User: The target is a bacterial DsrH family protein.

Target sequence: MALVLVKYGTDHPVEKLKIRSAKAEDKIVLIQNGVFWALEELETPAKVYAIKDDFLARGYSEEDSKVPLITYSEFIDLLEGEEKFIG

Starting minibinder sequence: SNSHLNEFVKLVKEVPPRTAQVVTILYNDFKASLKGEGLEPALAYGFLRELLIVVYEYAIKRTKKKKELERLFNIVMSEAARKLKAKLNS

A model of the two together, with the target as the first chain:
Amino acid sequence: MALVLVKYGTDHPVEKLKIRSAKAEDKIVLIQNGVFWALEELETPAKVYAIKDDFLARGYSEEDSKVPLITYSEFIDLLEGEEKFIG
Amino acid sequence: SNSHLNEFVKLVKEVPPRTAQVVTILYNDFKASLKGEGLEPALAYGFLRELLIVVYEYAIKRTKKKKELERLFNIVMSEAARKLKAKLNS
């Protein structure tokens, strides 16, 4: 079980590989420019979250996101609940 | 050097250890951004700043070294802000 941090946009091949390689027990959190992935239909069994402040700051509304939006506090809760971290 | 950040992370690592690892990674990302690598400096700083605040609030409630943690937090926040300001004024 790992938390996967995605911080670069949809044209980044390493980030794409991280998303595609995630397992069902993993969680993906989209931060910074990674929130652009929240507009995509993602090919991953993992649960995906995006940082709300980062997503809204780019001019989108909450209903534009295809994944749940979370606060920084909720992000820390996720970090403390996982056994592994993939940055 | 990251001396004050390393001291801060050591104190928060005892309380929320995985979050401390993320802080270190994002701080290094911010430093790289100041050199033109990766994200724009203001974007890297913004996330780092908010995360440091939430990590501090989490750790201060749980640490036996409250005064030391507060001192280091203020230094780290001030150093990061000065680095961004210097970059934007260059």

All structures and binding effects discussed here are computed, not measured.

Is the predicted effect of the binder mutation P16→S on affinity positive, negative, or null?

Advisor: Positive. In a binder loop, P16 rests against the target's E80, whereas serine forms a hydrogen bond with it. That polar partner probably suits the glutamate better, although binder L51 loses contact with target I76. This variant becomes the incumbent, the design on which further mutations are made.

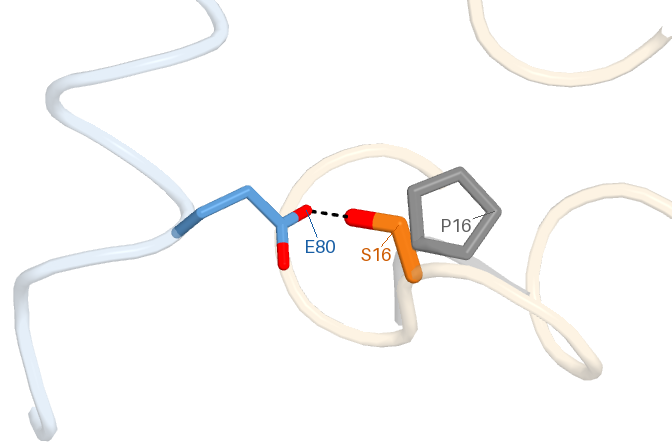
P16→S beside target E80, with the old side chain gray, the new one orange and target residues blue. Dashes in these pictures mark polar contacts in a single prediction; only those that persist from model to model count as bonds in the text.

User: What is the expected binding outcome of R18→K/V22→W relative to the incumbent?

Advisor: Likely much impaired. In binder helix 2, R18 hydrogen-bonds to the backbone of target E82, and V22 sits against target F75, L79 and F85. The variant cannot be placed reliably on the target. Tryptophan may be too large for that hydrophobic patch, but this pair does not separate the two effects.

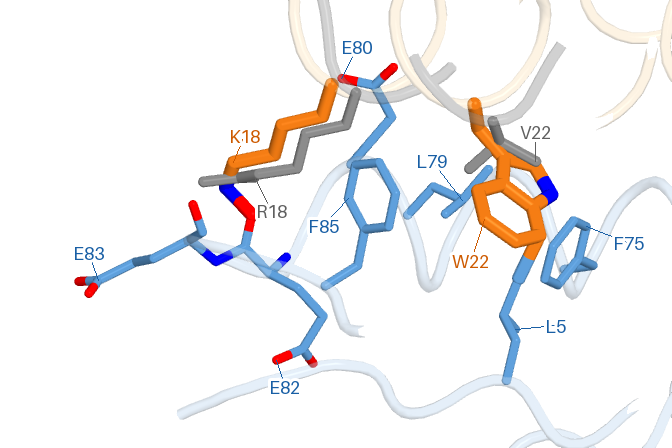
R18→K/V22→W with target F75, L79, E82, E83 and F85.

User: Should T19→Y be avoided?

Advisor: Yes, predicted binding drops sharply. T19, in binder helix 2, hydrogen-bonds to target E80, and with tyrosine no dependable binding mode emerges. A plausible reading is that the ring has no room against the target helix.

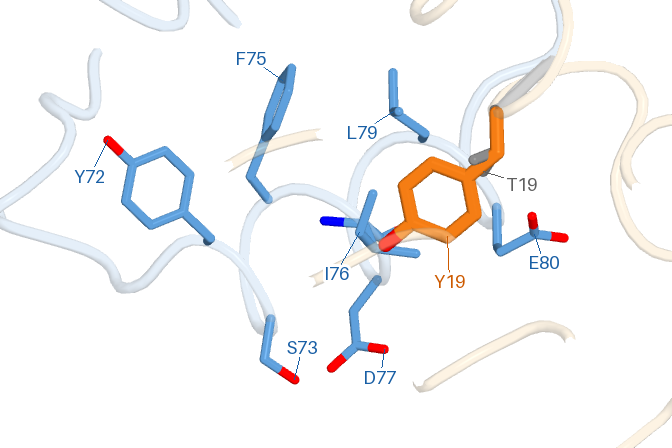
T19→Y laid onto the incumbent's pose, near target I76, L79 and E80.

User: Is the modelled effect of D29→N/F47→Y positive, negative, or null?

Advisor: Strongly negative. D29 in binder helix 2 forms a salt bridge with target K7, while F47 in helix 3 touches target I31, Q32, I51, D54 and Y72. The variant's placement is uncertain. Losing the charge, adding a hydroxyl to an enclosed ring, or both could be responsible.

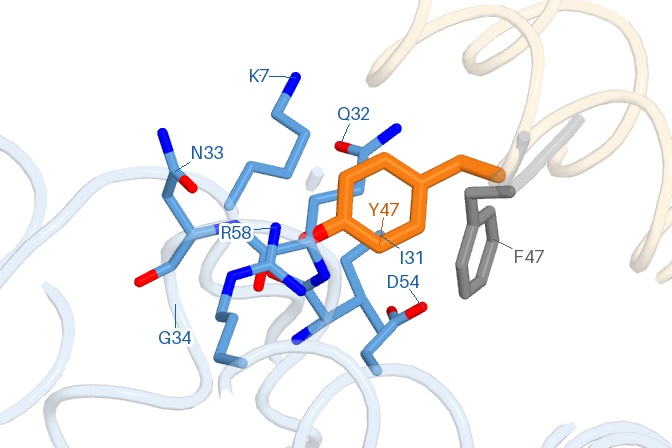
F47→Y laid onto the incumbent's pose, near target I31, Q32 and D54.

User: Report the expected binding outcome of F47→H.

Advisor: Likely impaired relative to the incumbent. Histidine keeps contact with target Q32 and D54 and adds a hydrogen bond to the latter, but gives up target I31, I51 and Y72. Binder L26, L39 and L51 also lose packing. The new bond apparently does not make up for these losses.

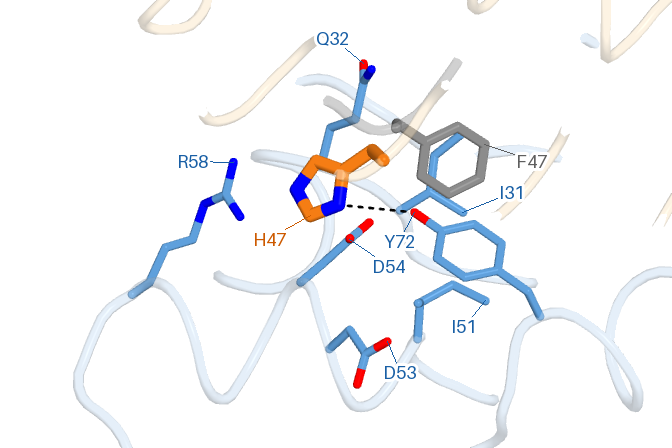
F47→H among target I31, Q32, I51, D54 and Y72.

User: Should L39→E be avoided in this incumbent?

Advisor: Yes, computed binding drops. The binder's loop residue L39 lies against target Y8, Q32 and N33, and the glutamate variant has no trustworthy docked position. Replacing leucine's nonpolar surface with a charge may cost packing that this incumbent relies on.

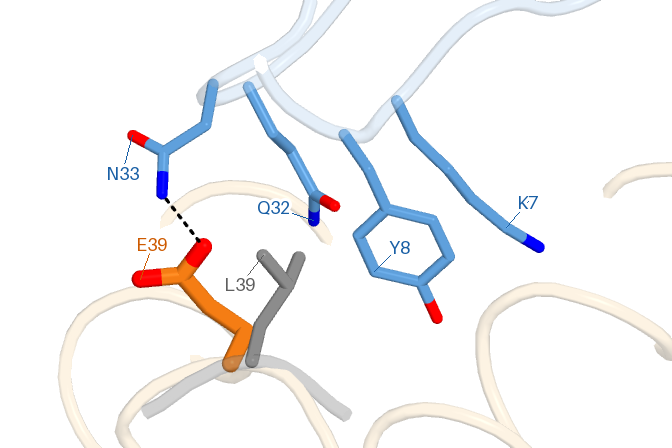
L39→E near target Y8, Q32 and N33.

User: Is the predicted effect of D29→H positive, negative, or null?

Advisor: Negative. The aspartate that pairs with target K7 is gone, and the arrangement of the complex becomes uncertain. Histidine is mostly neutral and cannot supply that salt bridge. Together with the variant containing D29→N, this suggests that the negative charge matters.

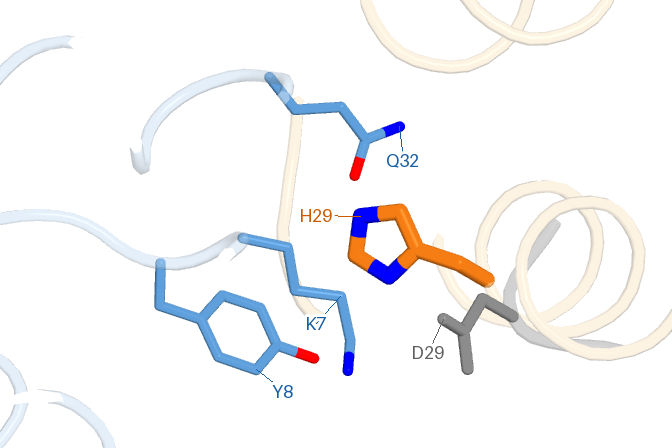
D29→H near target K7, Y8 and Q32.

User: How is R18→K/V54→A expected to bind relative to the incumbent?

Advisor: Likely much better. Lysine keeps arginine's hydrogen bond to the backbone of target E82, adds one to the backbone of L79, and touches F85 instead of E83. In binder helix 3, alanine stays against target Y72 and S73 but no longer reaches I76. Elsewhere, binder I25 meets target K7 and binder D29 bonds to target Q32, though some packing is lost and binder E50 approaches the like-charged target D53.

Lysine may fit the backbone carbonyls better, and alanine may let the helix settle, but neither can be credited alone. Both join S16 in the new incumbent.

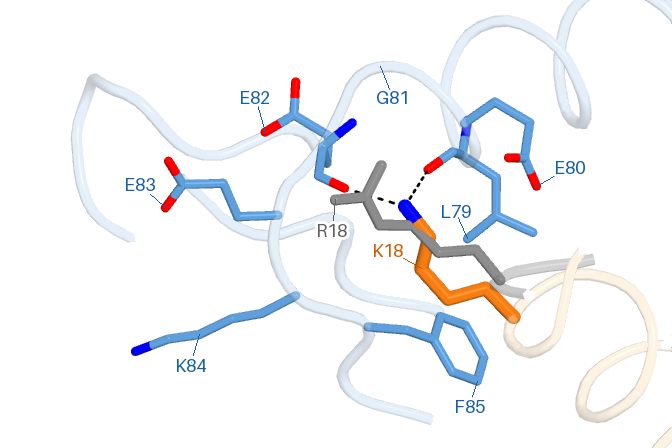
R18→K with target L79, E82, E83 and F85.

User: Should T19→S/Q21→R be avoided?

Advisor: Yes, modelled binding drops steeply. Serine retains threonine's hydrogen bond to target E80, and arginine, also in binder helix 2, leans on target F85 as glutamine does. The contacts neither explain the drop nor show which mutation causes it.

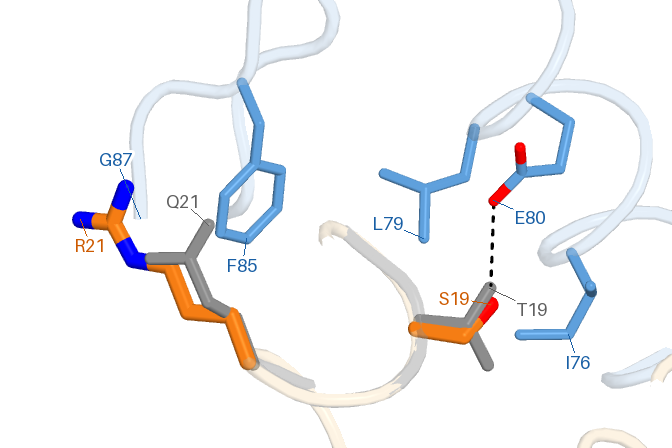
T19→S/Q21→R with target I76, L79, E80 and F85.

User: Is the computed effect of L26→T on affinity positive, negative, or null?

Advisor: Negative, by a wide margin. L26 in binder helix 2 reaches I31 on a target strand, while the shorter, more polar threonine makes no lasting contact. Other contacts rearrange, with binder K18 leaving target F85, binder I25 leaving target K7, and binder D29 losing its bond to target Q32. Leucine's hydrophobic reach probably helps seat the whole helix.

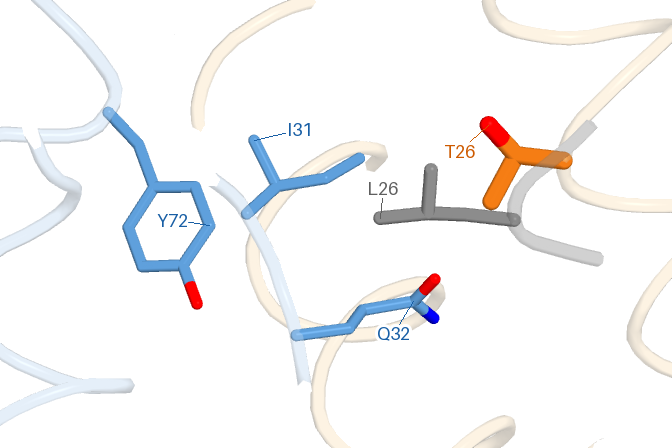
L26→T near target I31, Q32 and Y72.

User: Report the expected binding outcome of F47→S.

Advisor: Likely improved relative to the incumbent. In that design, binder F47 touches only target Q32 and D54. Serine keeps Q32, reaches target Y72 and hydrogen-bonds to D54. Histidine also makes that bond yet fares worse, so small size may matter as well as polarity, though the two are tried in different incumbents. S47 is carried forward.

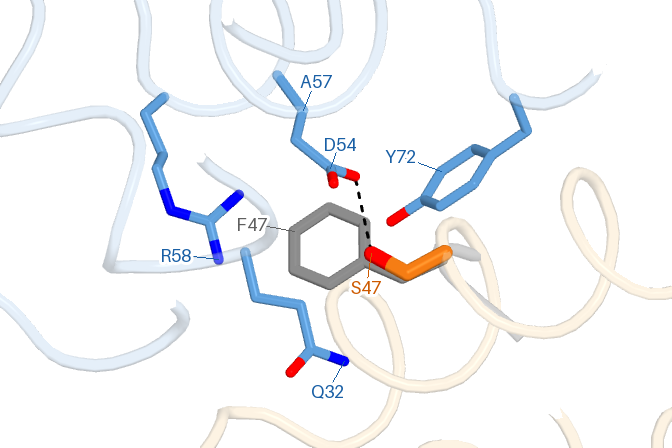
F47→S with target Q32, D54 and Y72.

User: Should E50→G be avoided?

Advisor: Not necessarily; it is predicted to be neutral. E50 in binder helix 3 rests on target Y72, close to the negative charge of target D53. Glycine removes that repulsion but only grazes Y72, and it generally favors helices less. These effects may cancel, and the incumbent stays.

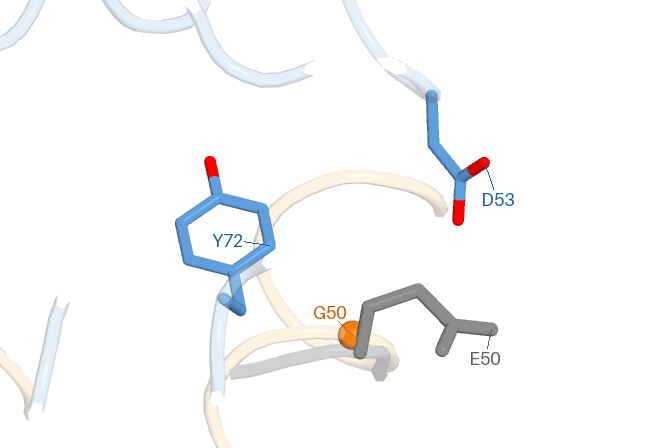
E50→G beside target D53 and Y72.

User: Is the predicted effect of T19→I/L39→D positive, negative, or null?

Advisor: Essentially null. Isoleucine trades the hydrogen bond to target E80 for packing against target I76 and E80. Aspartate trades leucine's contacts with target Q32 and N33 for a salt bridge to target R58. Each exchange could be even, or one could offset the other. Neither is kept.

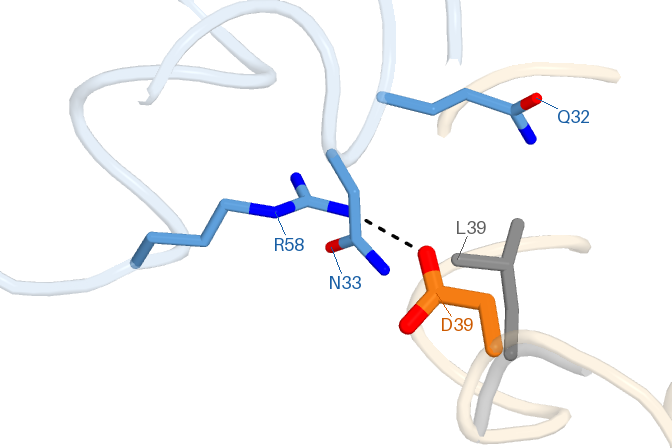
L39→D with target Q32, N33 and R58.

User: What binding outcome is expected for A54→K?

Advisor: Likely severely impaired. Lysine touches target Y72 and S73 just as alanine does, but binder S47 loses target Y72 and binder V55 loses target I76. The long, charged side chain may push helix 3 away, which would fit the earlier gain from the pair containing V54→A.

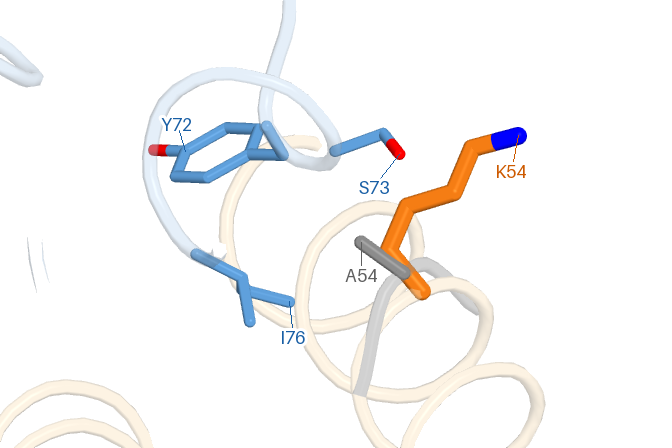
A54→K against target Y72, S73 and I76.

User: Should E50→R be avoided?

Advisor: Not necessarily; computed binding is about the same. Arginine keeps the contact with target Y72 and replaces the repulsion from target D53 with a salt bridge. Since glutamate, glycine and arginine all fare alike, this position seems to contribute little overall. The incumbent keeps E50.

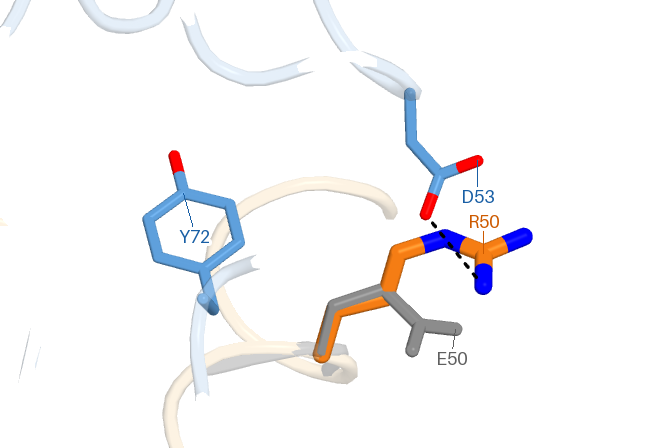
E50→R beside target D53 and Y72.

User: On the present incumbent, is the modelled effect of L39→E positive, negative, or null?

Advisor: Null, so leucine stays. Glutamate preserves the packing against target Q32 and N33, hydrogen-bonds to the side chain and backbone of N33, and pairs with target R58. The cost of taking a charge out of water may absorb those gains. The same mutation hurts the earlier incumbent, where leucine also touches target Y8, so there may now be less to lose.

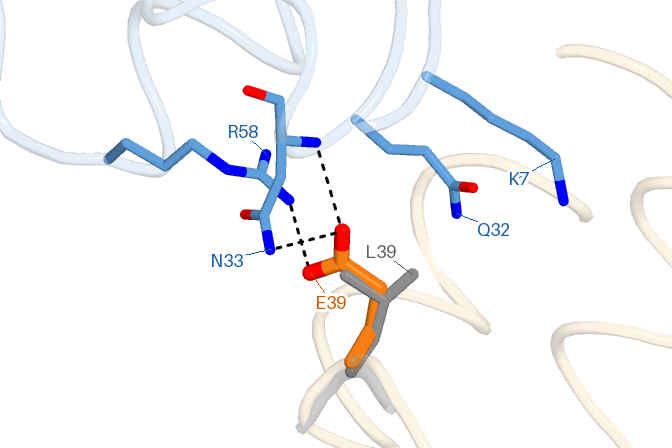
L39→E with target Q32, N33 and R58.

User: Report the expected binding outcome of A80→I.

Advisor: Likely comparable to the incumbent, which is retained. Position 80 lies in binder helix 4, where neither alanine nor isoleucine makes persistent contact with the target, so the extra bulk presumably leaves the interface alone.

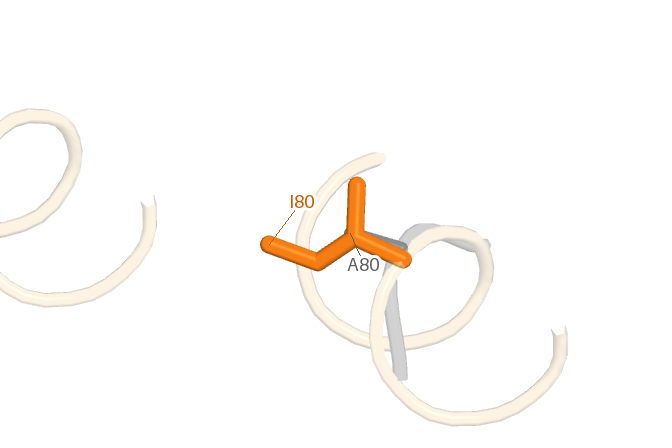
A80→I in the binder, with no target residue close enough to be drawn.

User: Which design ranks best overall?

Advisor: The one carrying P16→S/R18→K/F47→S/V54→A. It is predicted to bind far better than the starting design, and its interface is modelled with confidence.

Final sequence: SNSHLNEFVKLVKEVSPKTAQVVTILYNDFKASLKGEGLEPALAYGSLRELLIAVYEYAIKRTKKKKELERLFNIVMSEAARKLKAKLNS

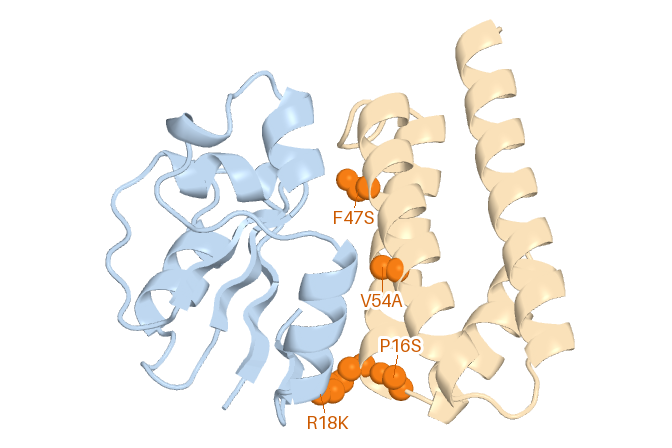
The whole final complex, with the target pale blue, the binder pale orange and side chains that differ from the start as orange spheres.

User: What does this target want from a binder?

Advisor: The predictions favor a hydrophobic face on binder helix 2, with V22 against target F75 and F85 and L26 against target I31 and Y72. Polar partners flank it. At one end, an acidic binder D29 pairs with target K7. At the other, the hydroxyls of binder S16 and T19 bond to target E80, and binder K18 reaches the backbone of target L79 and E82.

On helix 3, they favor small side chains at two sites: serine at binder 47, bonding to target D54, and alanine at binder 54, against target Y72 and S73. The gain from A54 is seen only together with K18. Binder L51, V55 and Y58 extend this face over target Y72, I76 and E80.

The predictions argue against tyrosine at binder 19, threonine at 26, histidine at 29 or 47, and lysine at 54. V22→W, D29→N, F47→Y, T19→S and Q21→R are suspect, but each appears only in a pair. Binder positions 50 and 80 tolerate the changes tried, and 39 accepts an acid only in the later incumbent. New salt bridges to target D53 or R58 bring no predicted gain, so close fit and the existing pairing with target K7 appear to matter more than added charge pairs.